# Reading a Binder Interface, One Mutation at a Time

The target is a PKD domain-containing protein from Chitinophagaceae.

Target sequence: MLAAIATISSCSKAIDCVLEGATTSISATKDASNVKQYTFKPGYLGSHSVSTVDWDFGDGQKTTTTGVASVVHTYATAGTKQVKATIKIKNKNKTCSAMPQKAVEVQ

Starting binder, a 75-residue minibinder: SAEFEADPLPFEFDEEQLEEIANPENFAEIMRELEEAIRRLERERGSEATRRILRNLRAGKRQIERMYLEARLSQ

Computed backbone of the complex, before any changes:
């Protein structure tokens, strides 16, 4: 995606995975009216595509989304939640998984 | 919101990638390419995205180094 990364061409399956996966992130937005409700969205700035995202919200709840779709999750309890997204990046005959994490302080 | 750097495993590698990482010649090439990618990004104007990508590349490099060491020690 970034020009500086796109010019590093490699036959290595592992290096492509790291370069593409390094561009992943978790966006977390707290609801204006409900302090326990969050909208999570996967970030990806690479040159391939996101196929699926497996969400672990850090409270025992999990779900799977497709592409870069957002997901709304409401926490039952306050506290620090470690959110993990397992983002599968697809390039035709290759796949790559990156696992960005984000701590969310739920009120 | 404040983010603390944890020691996560930021990447999941399949069996073929794990075998690639464990091979010394492939490992050396991976390290060279990652180091070059890091150097090129360090020369760019610091944006939030660039800083995040650099952090993730460095984390990936550390992950691969650890995996290589573990593979060698298990032989």
């Amino acid at each position: 995606m970034l020009a500086a990364i796109a010019t590093i061409s490699s036959c290595s399956k592992a290096i492509d995975c790291v370069l593409e996966g390094a561009t992943t992130s978790i966006s977390a937005t707290k609801d204006a009216s409900n302090v326990k409700q969050y909208t999570f969205k996967p970030g990806y700035l690479g040159s391939h595509s996101v196929s699926t995202v497996d969400w672990d919200f850090g409270d025992g709840q999990k779900t799977t989304t497709t592409g870069v779709a957002s997901v709304v999750h409401t926490y039952a309890t306050a506290g620090t939640k470690q959110v993990k997204a397992t983002i599968k990046i697809k390039n035709k005959n290759k796949t790559c998984s990156a696992m960005p994490q984000k701590a969310v302080e739920v009120q | 919101s404040a983010e603390f750097e944890a020691d996560p495993l930021p990447f999941e590698f399949d069996e073929e990638q794990l075998e690639e990482i464990a091979n010394p010649e492939n490992f050396a090439e991976i390290m060279r390419e990652l180091e070059e990618a890091i150097r090129r990004l360090e020369r760019e104007r610091g944006s939030e995205a660039t800083r995040r990508i650099l952090r993730n590349l460095r984390a990936g490099k550390r992950q691969i180094e650890r995996m290589y060491l573990e593979a060698r020690l298990s032989q």

All structures and binding effects below are computed, not measured, so experiments might tell a different story.

## The binder's N-terminal segment

The incumbent is, for now, the starting design. Its L9 sits in a loop just before the binder's first strand and makes only slight contact with the target's M99. What does L9V do, keeping the side chain nonpolar but making it smaller?

Very little: the mutant ranks level with the incumbent, which stays. V9 packs against the target's A98, M99 and P100, yet this broader contact brings no predicted gain. Swapping one nonpolar side chain for another may simply be too mild a change to matter here.

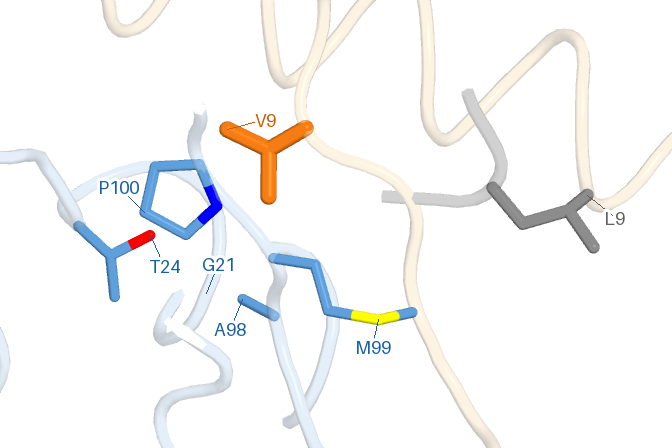
Close-up of L9V, with the old binder laid onto the new pose: the old side chain is gray, the new one orange, and the target's G21, T24, A98, M99 and P100 blue. Only one of the repeated predictions is pictured each time, with dashes for its possible hydrogen bonds; a bond that most other predictions lack is treated as absent in the text.

Just past that strand, the binder's F13 packs against A14, C17 and V18 on a target helix. Can a flexible, nonaromatic side chain do the same job in F13M?

The mutant is predicted to bind far more weakly, and F13 is kept. M13 holds on to C17 but loses A14 and V18. New contacts nearby, including L9 with P100 and I64 with V18, don't make up for it. The likely reason is the loss of the broad, rigid aromatic ring.

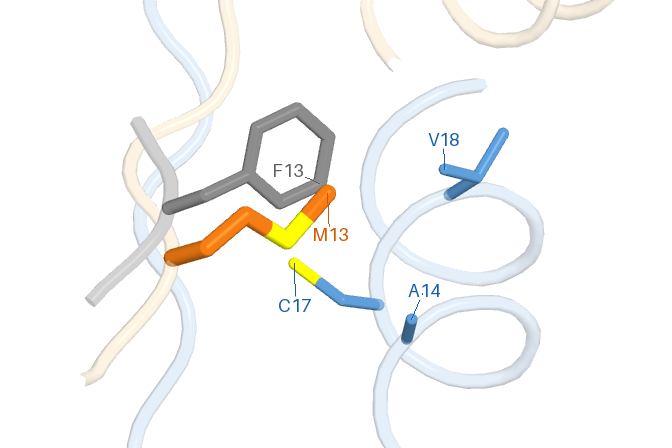
Close-up of F13M with the target's A14, C17 and V18.

## Helices 1 and 2 against the target's helix

I30, on the binder's helix 2, lies close to the target's S12, A14 and I15 without packing firmly on any of them. Does I30V, which removes a single carbon, make a difference?

It does, and the mutation is expected to hurt. V30 still brushes S12 and I15 but no longer reaches A14. The smaller side chain probably fills the space less well, though such light contacts explain the result only in part.

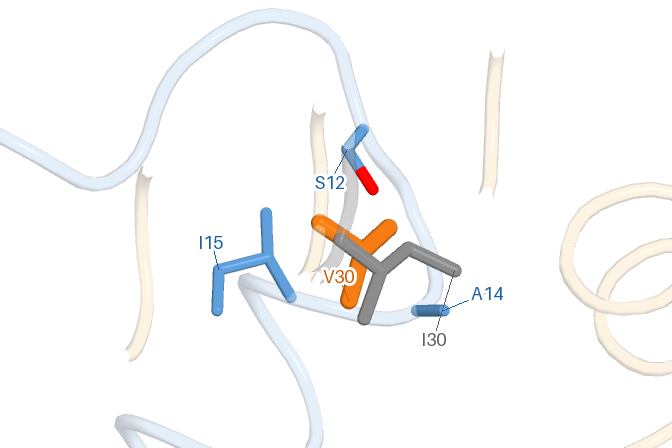
Close-up of I30V with the target's S12, A14 and I15.

On helix 1, the binder's E20 hydrogen-bonds to S12 and to the backbone of K13 and A14, and it also packs on S12. What happens when E20V puts a nonpolar side chain in its place?

The mutant underperforms badly in silico, so E20 remains. V20 packs on S10 and C11 instead, and the whole pose shifts. Other contacts go too, among them the backbone pairing between the binder's E12 and the target's S97. Valine's side chain cannot hydrogen-bond, which probably leaves this polar stretch of the target unsatisfied.

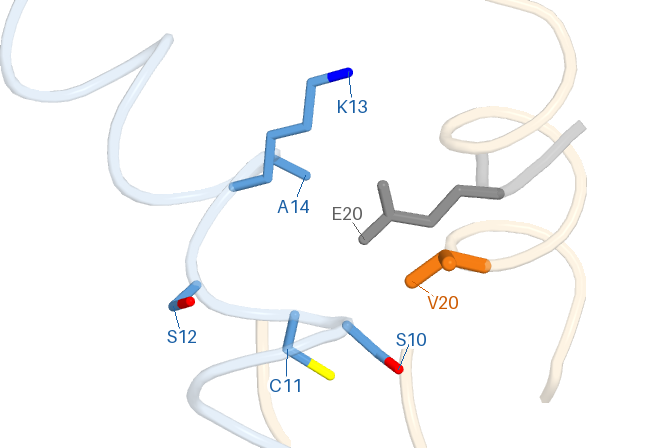
Close-up of E20V with the target's S10, C11, S12, K13 and A14.

E36, on helix 2, only grazes the target's I8. Does E36Q, which removes the negative charge but keeps a similar size, change anything?

The two designs come out about even, and the incumbent is unchanged. Q36 has no steady contact with the target. A charge with no close partner probably contributes little, so losing it costs little.

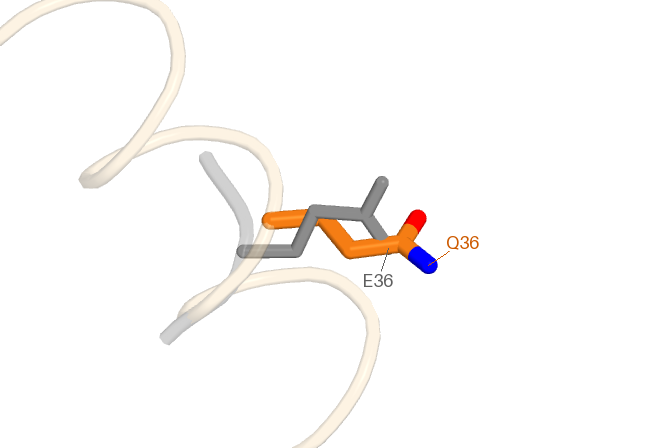
Close-up of E36Q, where no target residue is close enough to be drawn.

Back on helix 1, the binder's Q17 packs on K13 and A14 and hydrogen-bonds to the backbone of K13. Would the large aromatic side chain of Q17W grip this surface better?

The mutant ranks far worse and is dropped. W17 still packs on K13 and A14, but the hydrogen bond is gone. So are the contact between F13 and A14, the salt bridge between E16 and K13, and E20's packing on S12. Tryptophan's bulk probably disturbs its neighbors more than its own contacts repay.

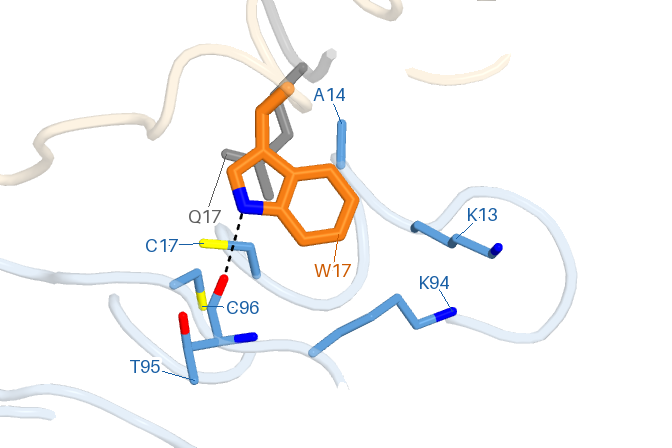
Close-up of Q17W with the target's K13, A14, C17, K94, T95 and C96.

## Around the rim

D14 sits in the loop leading into helix 1 and has no steady contact with the target. Does D14E, which lengthens the side chain but keeps its charge, find a partner?

It finds none, and the mutant performs on a par with the incumbent, which carries on. Elsewhere, R40 stops packing on the target's I8, with no visible penalty. Keeping the same charge at a position without contacts is, plausibly, a neutral change.

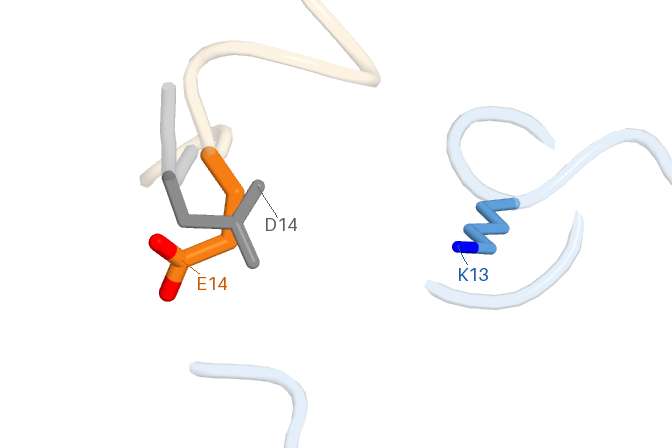
Close-up of D14E with the target's K13.

F27, on helix 2, also has no steady contact with the target. Does the added hydroxyl of F27Y matter?

Not noticeably: the ranking hardly moves, and F27 stays. Y27 makes no steady target contact either. The two side chains are similar in size and both aromatic, which may be why the swap is tolerated.

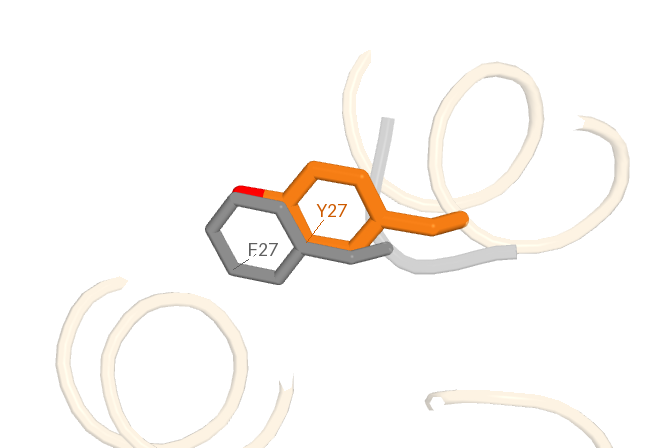
Close-up of F27Y, where no target residue is close enough to be drawn.

Farther along helix 2, the binder's R40 hydrogen-bonds to the target's T7 and packs on I8. What does it cost to reverse the charge with R40E?

Surprisingly, almost nothing. The mutant is predicted to bind about as well as the incumbent, though it doesn't replace it. E40 has no steady target contact, and L41 no longer packs on I5, while L9 now packs on A98, M99 and P100. Those gains may offset the losses, or R40's contacts may be worth little to begin with.

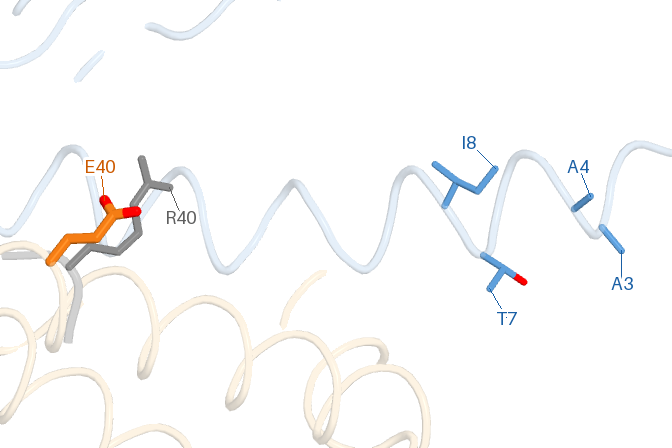
Close-up of R40E with the target's A3, A4, T7 and I8.

## The helix 2 core and the first strand

The binder's L34 packs on the target's I15 and V18. Can L34M, another nonpolar side chain, take over?

It is expected to hurt, and by a large margin, so L34 stays. Yet M34 packs on the same two residues, so the contacts don't explain the drop. Methionine's greater flexibility is one possible cause, no more than that.

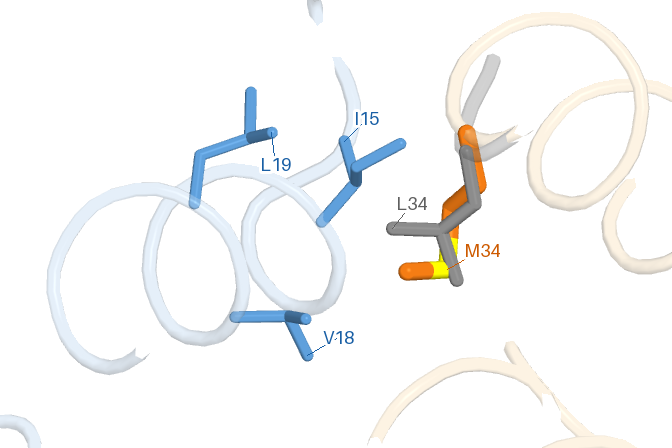
Close-up of L34M with the target's I15, V18 and L19.

In the binder's first strand, P10 pairs backbone to backbone with the target's M99. What does P10I do, given that it replaces a rigid ring with a branched nonpolar side chain?

This mutant outperforms the incumbent in silico and takes its place, so I10 is carried forward. The backbone pairing survives, I10 also packs on M99, and L9 packs on P100, although F11 lets go of A98. Proline generally suits strands poorly, so removing it may account for some of the gain. The added packing is another candidate, and this mutant alone cannot separate the two.

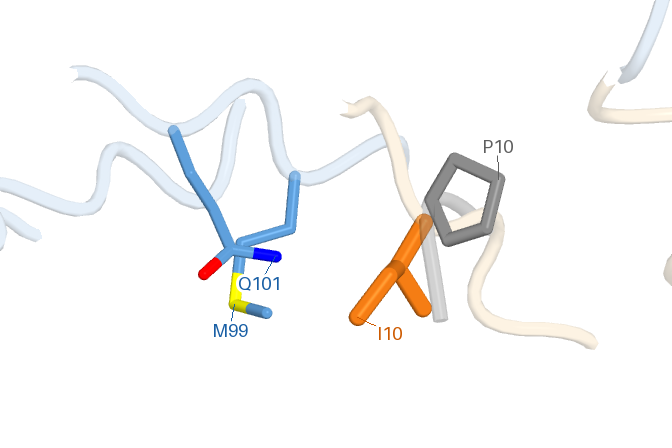
Close-up of P10I with the target's M99 and Q101.

## Charged positions, and the strand again

With I10 in place, E20 still hydrogen-bonds to S12 and to the backbone of K13 and A14, and it packs on S12 and A14. Can a long side chain of opposite charge serve here, as in E20K?

The mutant ranks worse, and E20 holds its position. K20 has no steady contact with the target, and Q17 loses its hydrogen bond to K13's backbone. New contacts with the target's M1 and Q101 don't rescue it. A positive charge near the target's own K13 is probably unwelcome.

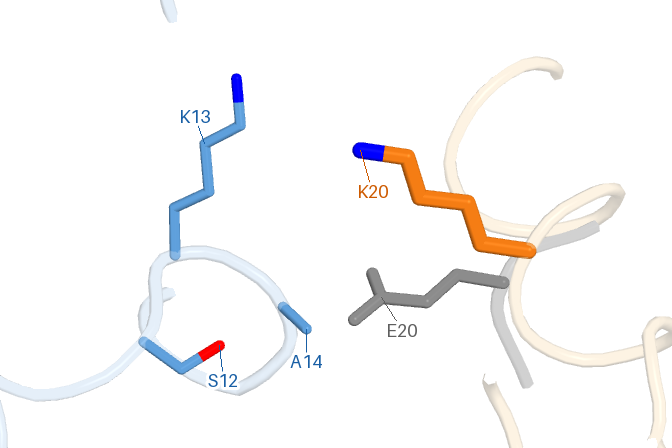
Close-up of E20K with the target's S12, K13 and A14.

In this incumbent, the binder's R40 packs on A4 and I8. Does R40K, which keeps the positive charge, preserve what matters?

The ranking barely changes, and R40 is retained. K40 has no steady target contact. Two new backbone hydrogen bonds appear far from the mutation, from F4 to K102 and from D7 to Q101, while F13 loses C17. As with the glutamate tried earlier, this position seems to tolerate losing its contacts.

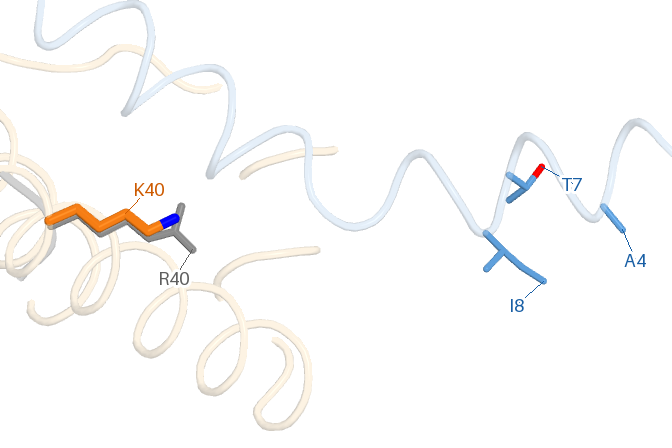
Close-up of R40K with the target's A4, T7 and I8.

I10 now pairs with M99 through its backbone and packs on it through its side chain. If that packing is valuable, what should I10K do?

The lysine mutant ranks about level, so the incumbent keeps I10. K10 preserves the backbone pairing but drops the packing on M99, while F11 regains A98. The packing therefore seems not to be essential, which makes the removal of proline the likelier source of the earlier gain.

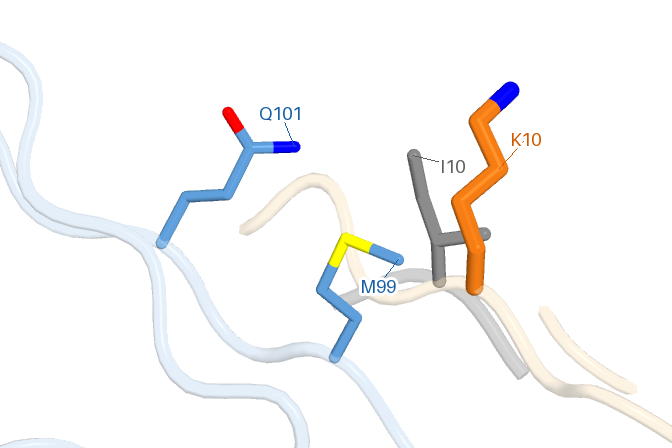
Close-up of I10K with the target's M99 and Q101.

E44 sits in the loop after helix 2, only just in reach of the target's A4. Does E44H, trading an acid for a ring, alter the prediction?

There is no real change, and E44 remains. H44 has no steady contact with the target. A side chain that contributes so little contact probably has little to lose.

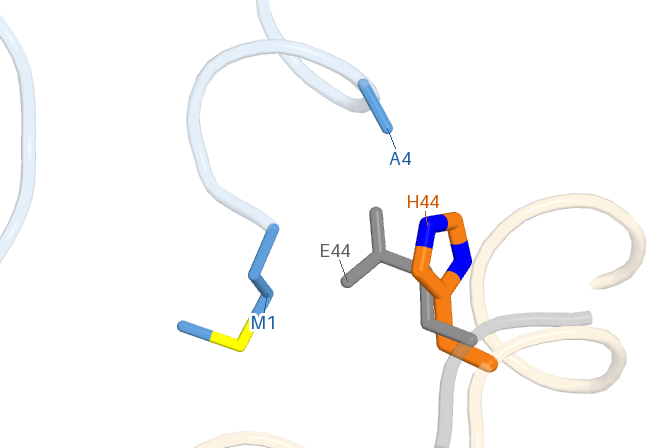
Close-up of E44H with the target's M1 and A4.

E20 comes up once more, with its contacts to S12, K13 and A14 intact. Does arginine, larger than lysine and rich in hydrogen-bonding groups, fare any better in E20R?

It is predicted to bind much more weakly, and the incumbent stands. R20 only brushes S12, and E16 loses both its packing on K13 and its salt bridge to it. Here too, a positive charge beside K13 is the probable problem.

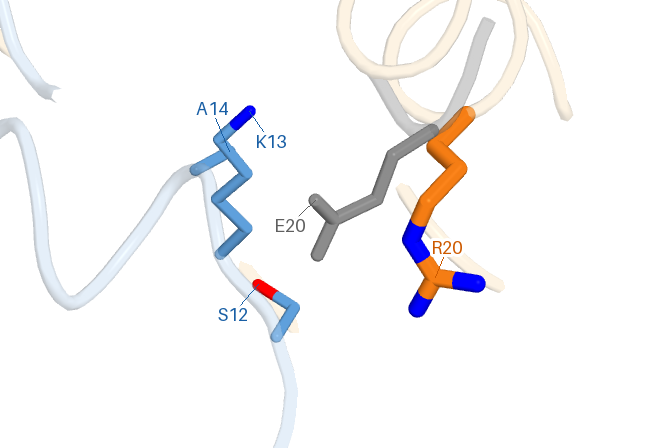
Close-up of E20R with the target's S12, K13 and A14.

## Loop and helix 1, revisited

L9 now packs on M99 and P100, and its neighbor is I10 rather than P10. Does L9V behave as it does beside proline?

This time the mutation is expected to help, and V9 joins I10 in the new incumbent. V9 packs on A98 as well as M99 and P100. The contacts alone don't explain the gain: V9 touches the same three residues beside P10 without any benefit, and here F13 loses C17 while Q17 and E20 lose hydrogen bonds to K13's backbone. The benefit may depend on having I10 next door.

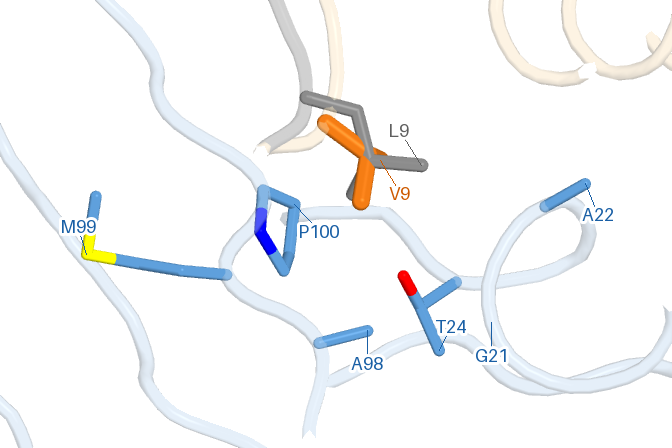
Close-up of L9V with the target's G21, A22, T24, A98, M99 and P100.

In this incumbent, Q17 packs on K13 but has no hydrogen bond to it. With less to lose, is Q17W now acceptable?

The mutant again ranks far worse, and Q17 is kept. W17 packs on K13, A14 and C17, more than glutamine does, but E16 stops packing on K13, and E20 loses its packing on S12 and its hydrogen bond to A14's backbone. Bulk that disturbs its neighbors remains the likeliest explanation.

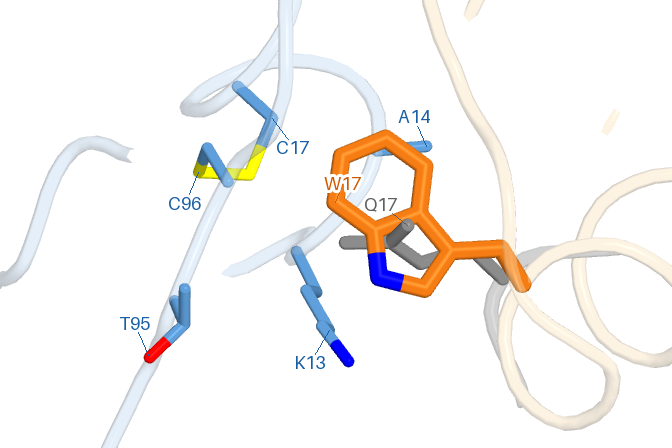
Close-up of Q17W with the target's K13, A14, C17, T95 and C96.

One turn earlier in sequence, the binder's E16 packs on K13 and forms a salt bridge with it. How much is that worth once E16N removes the charge?

Little, by this prediction: the two designs rank about the same, and E16 stays. N16 has no steady target contact. E20 now packs on A14, and E44 hydrogen-bonds to M1's backbone, though E44 and L41 give up other contacts. These shifts may compensate, or the salt bridge may add little at an exposed site.

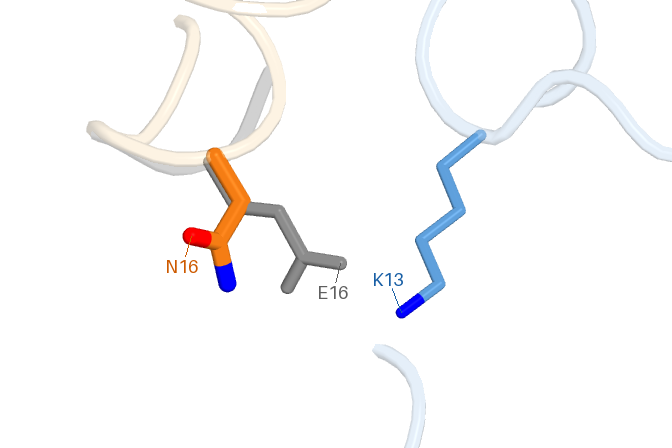
Close-up of E16N with the target's K13.

## What this target wants from a binder

The best design overall carries two mutations, L9V and P10I, and is predicted to bind more tightly than the starting binder.

Final binder: SAEFEADPVIFEFDEEQLEEIANPENFAEIMRELEEAIRRLERERGSEATRRILRNLRAGKRQIERMYLEARLSQ

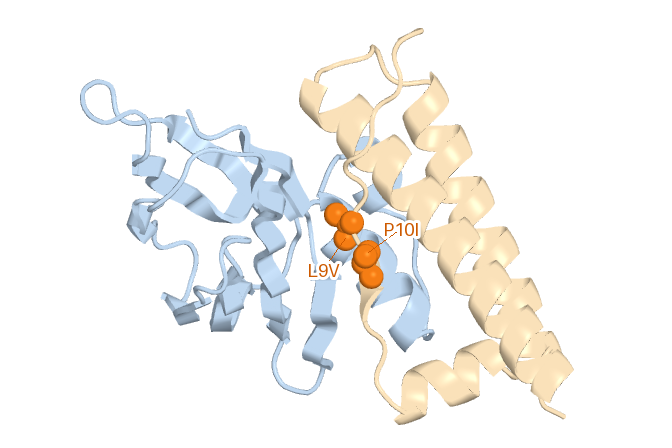
The whole final complex, with the target pale blue, the binder pale orange, and the side chains that differ from the start shown as orange spheres.

The predictions favor a nonpolar, well-shaped surface against the target's helix. Position 13 wants phenylalanine rather than methionine, position 34 wants leucine rather than methionine, and position 30 prefers isoleucine to the smaller valine. Similar polarity is not enough, and at position 34 even unchanged contacts don't protect the design.

Position 20 is the clearest polar requirement. Glutamate suits S12 and the nearby backbone, while valine, lysine and arginine are all expected to hurt. At position 17, avoid tryptophan: it fails in two different backgrounds, even where it gains contacts of its own.

Along the first strand, keep the backbone pairing with M99 and avoid proline at position 10. Isoleucine and lysine rank alike there, so the side chain seems to matter less than losing the proline. Valine at position 9 helps only in the background with I10, which suggests, without proving, that the two work together.

Positions 14, 16, 27, 36, 40 and 44 tolerate the changes tried, even where a salt bridge or hydrogen bond disappears. They look like places to adjust other properties, not to seek affinity. Other modelled contacts, such as those of F11, E33, I53, N56 and L57, are never mutated here, so their importance remains open.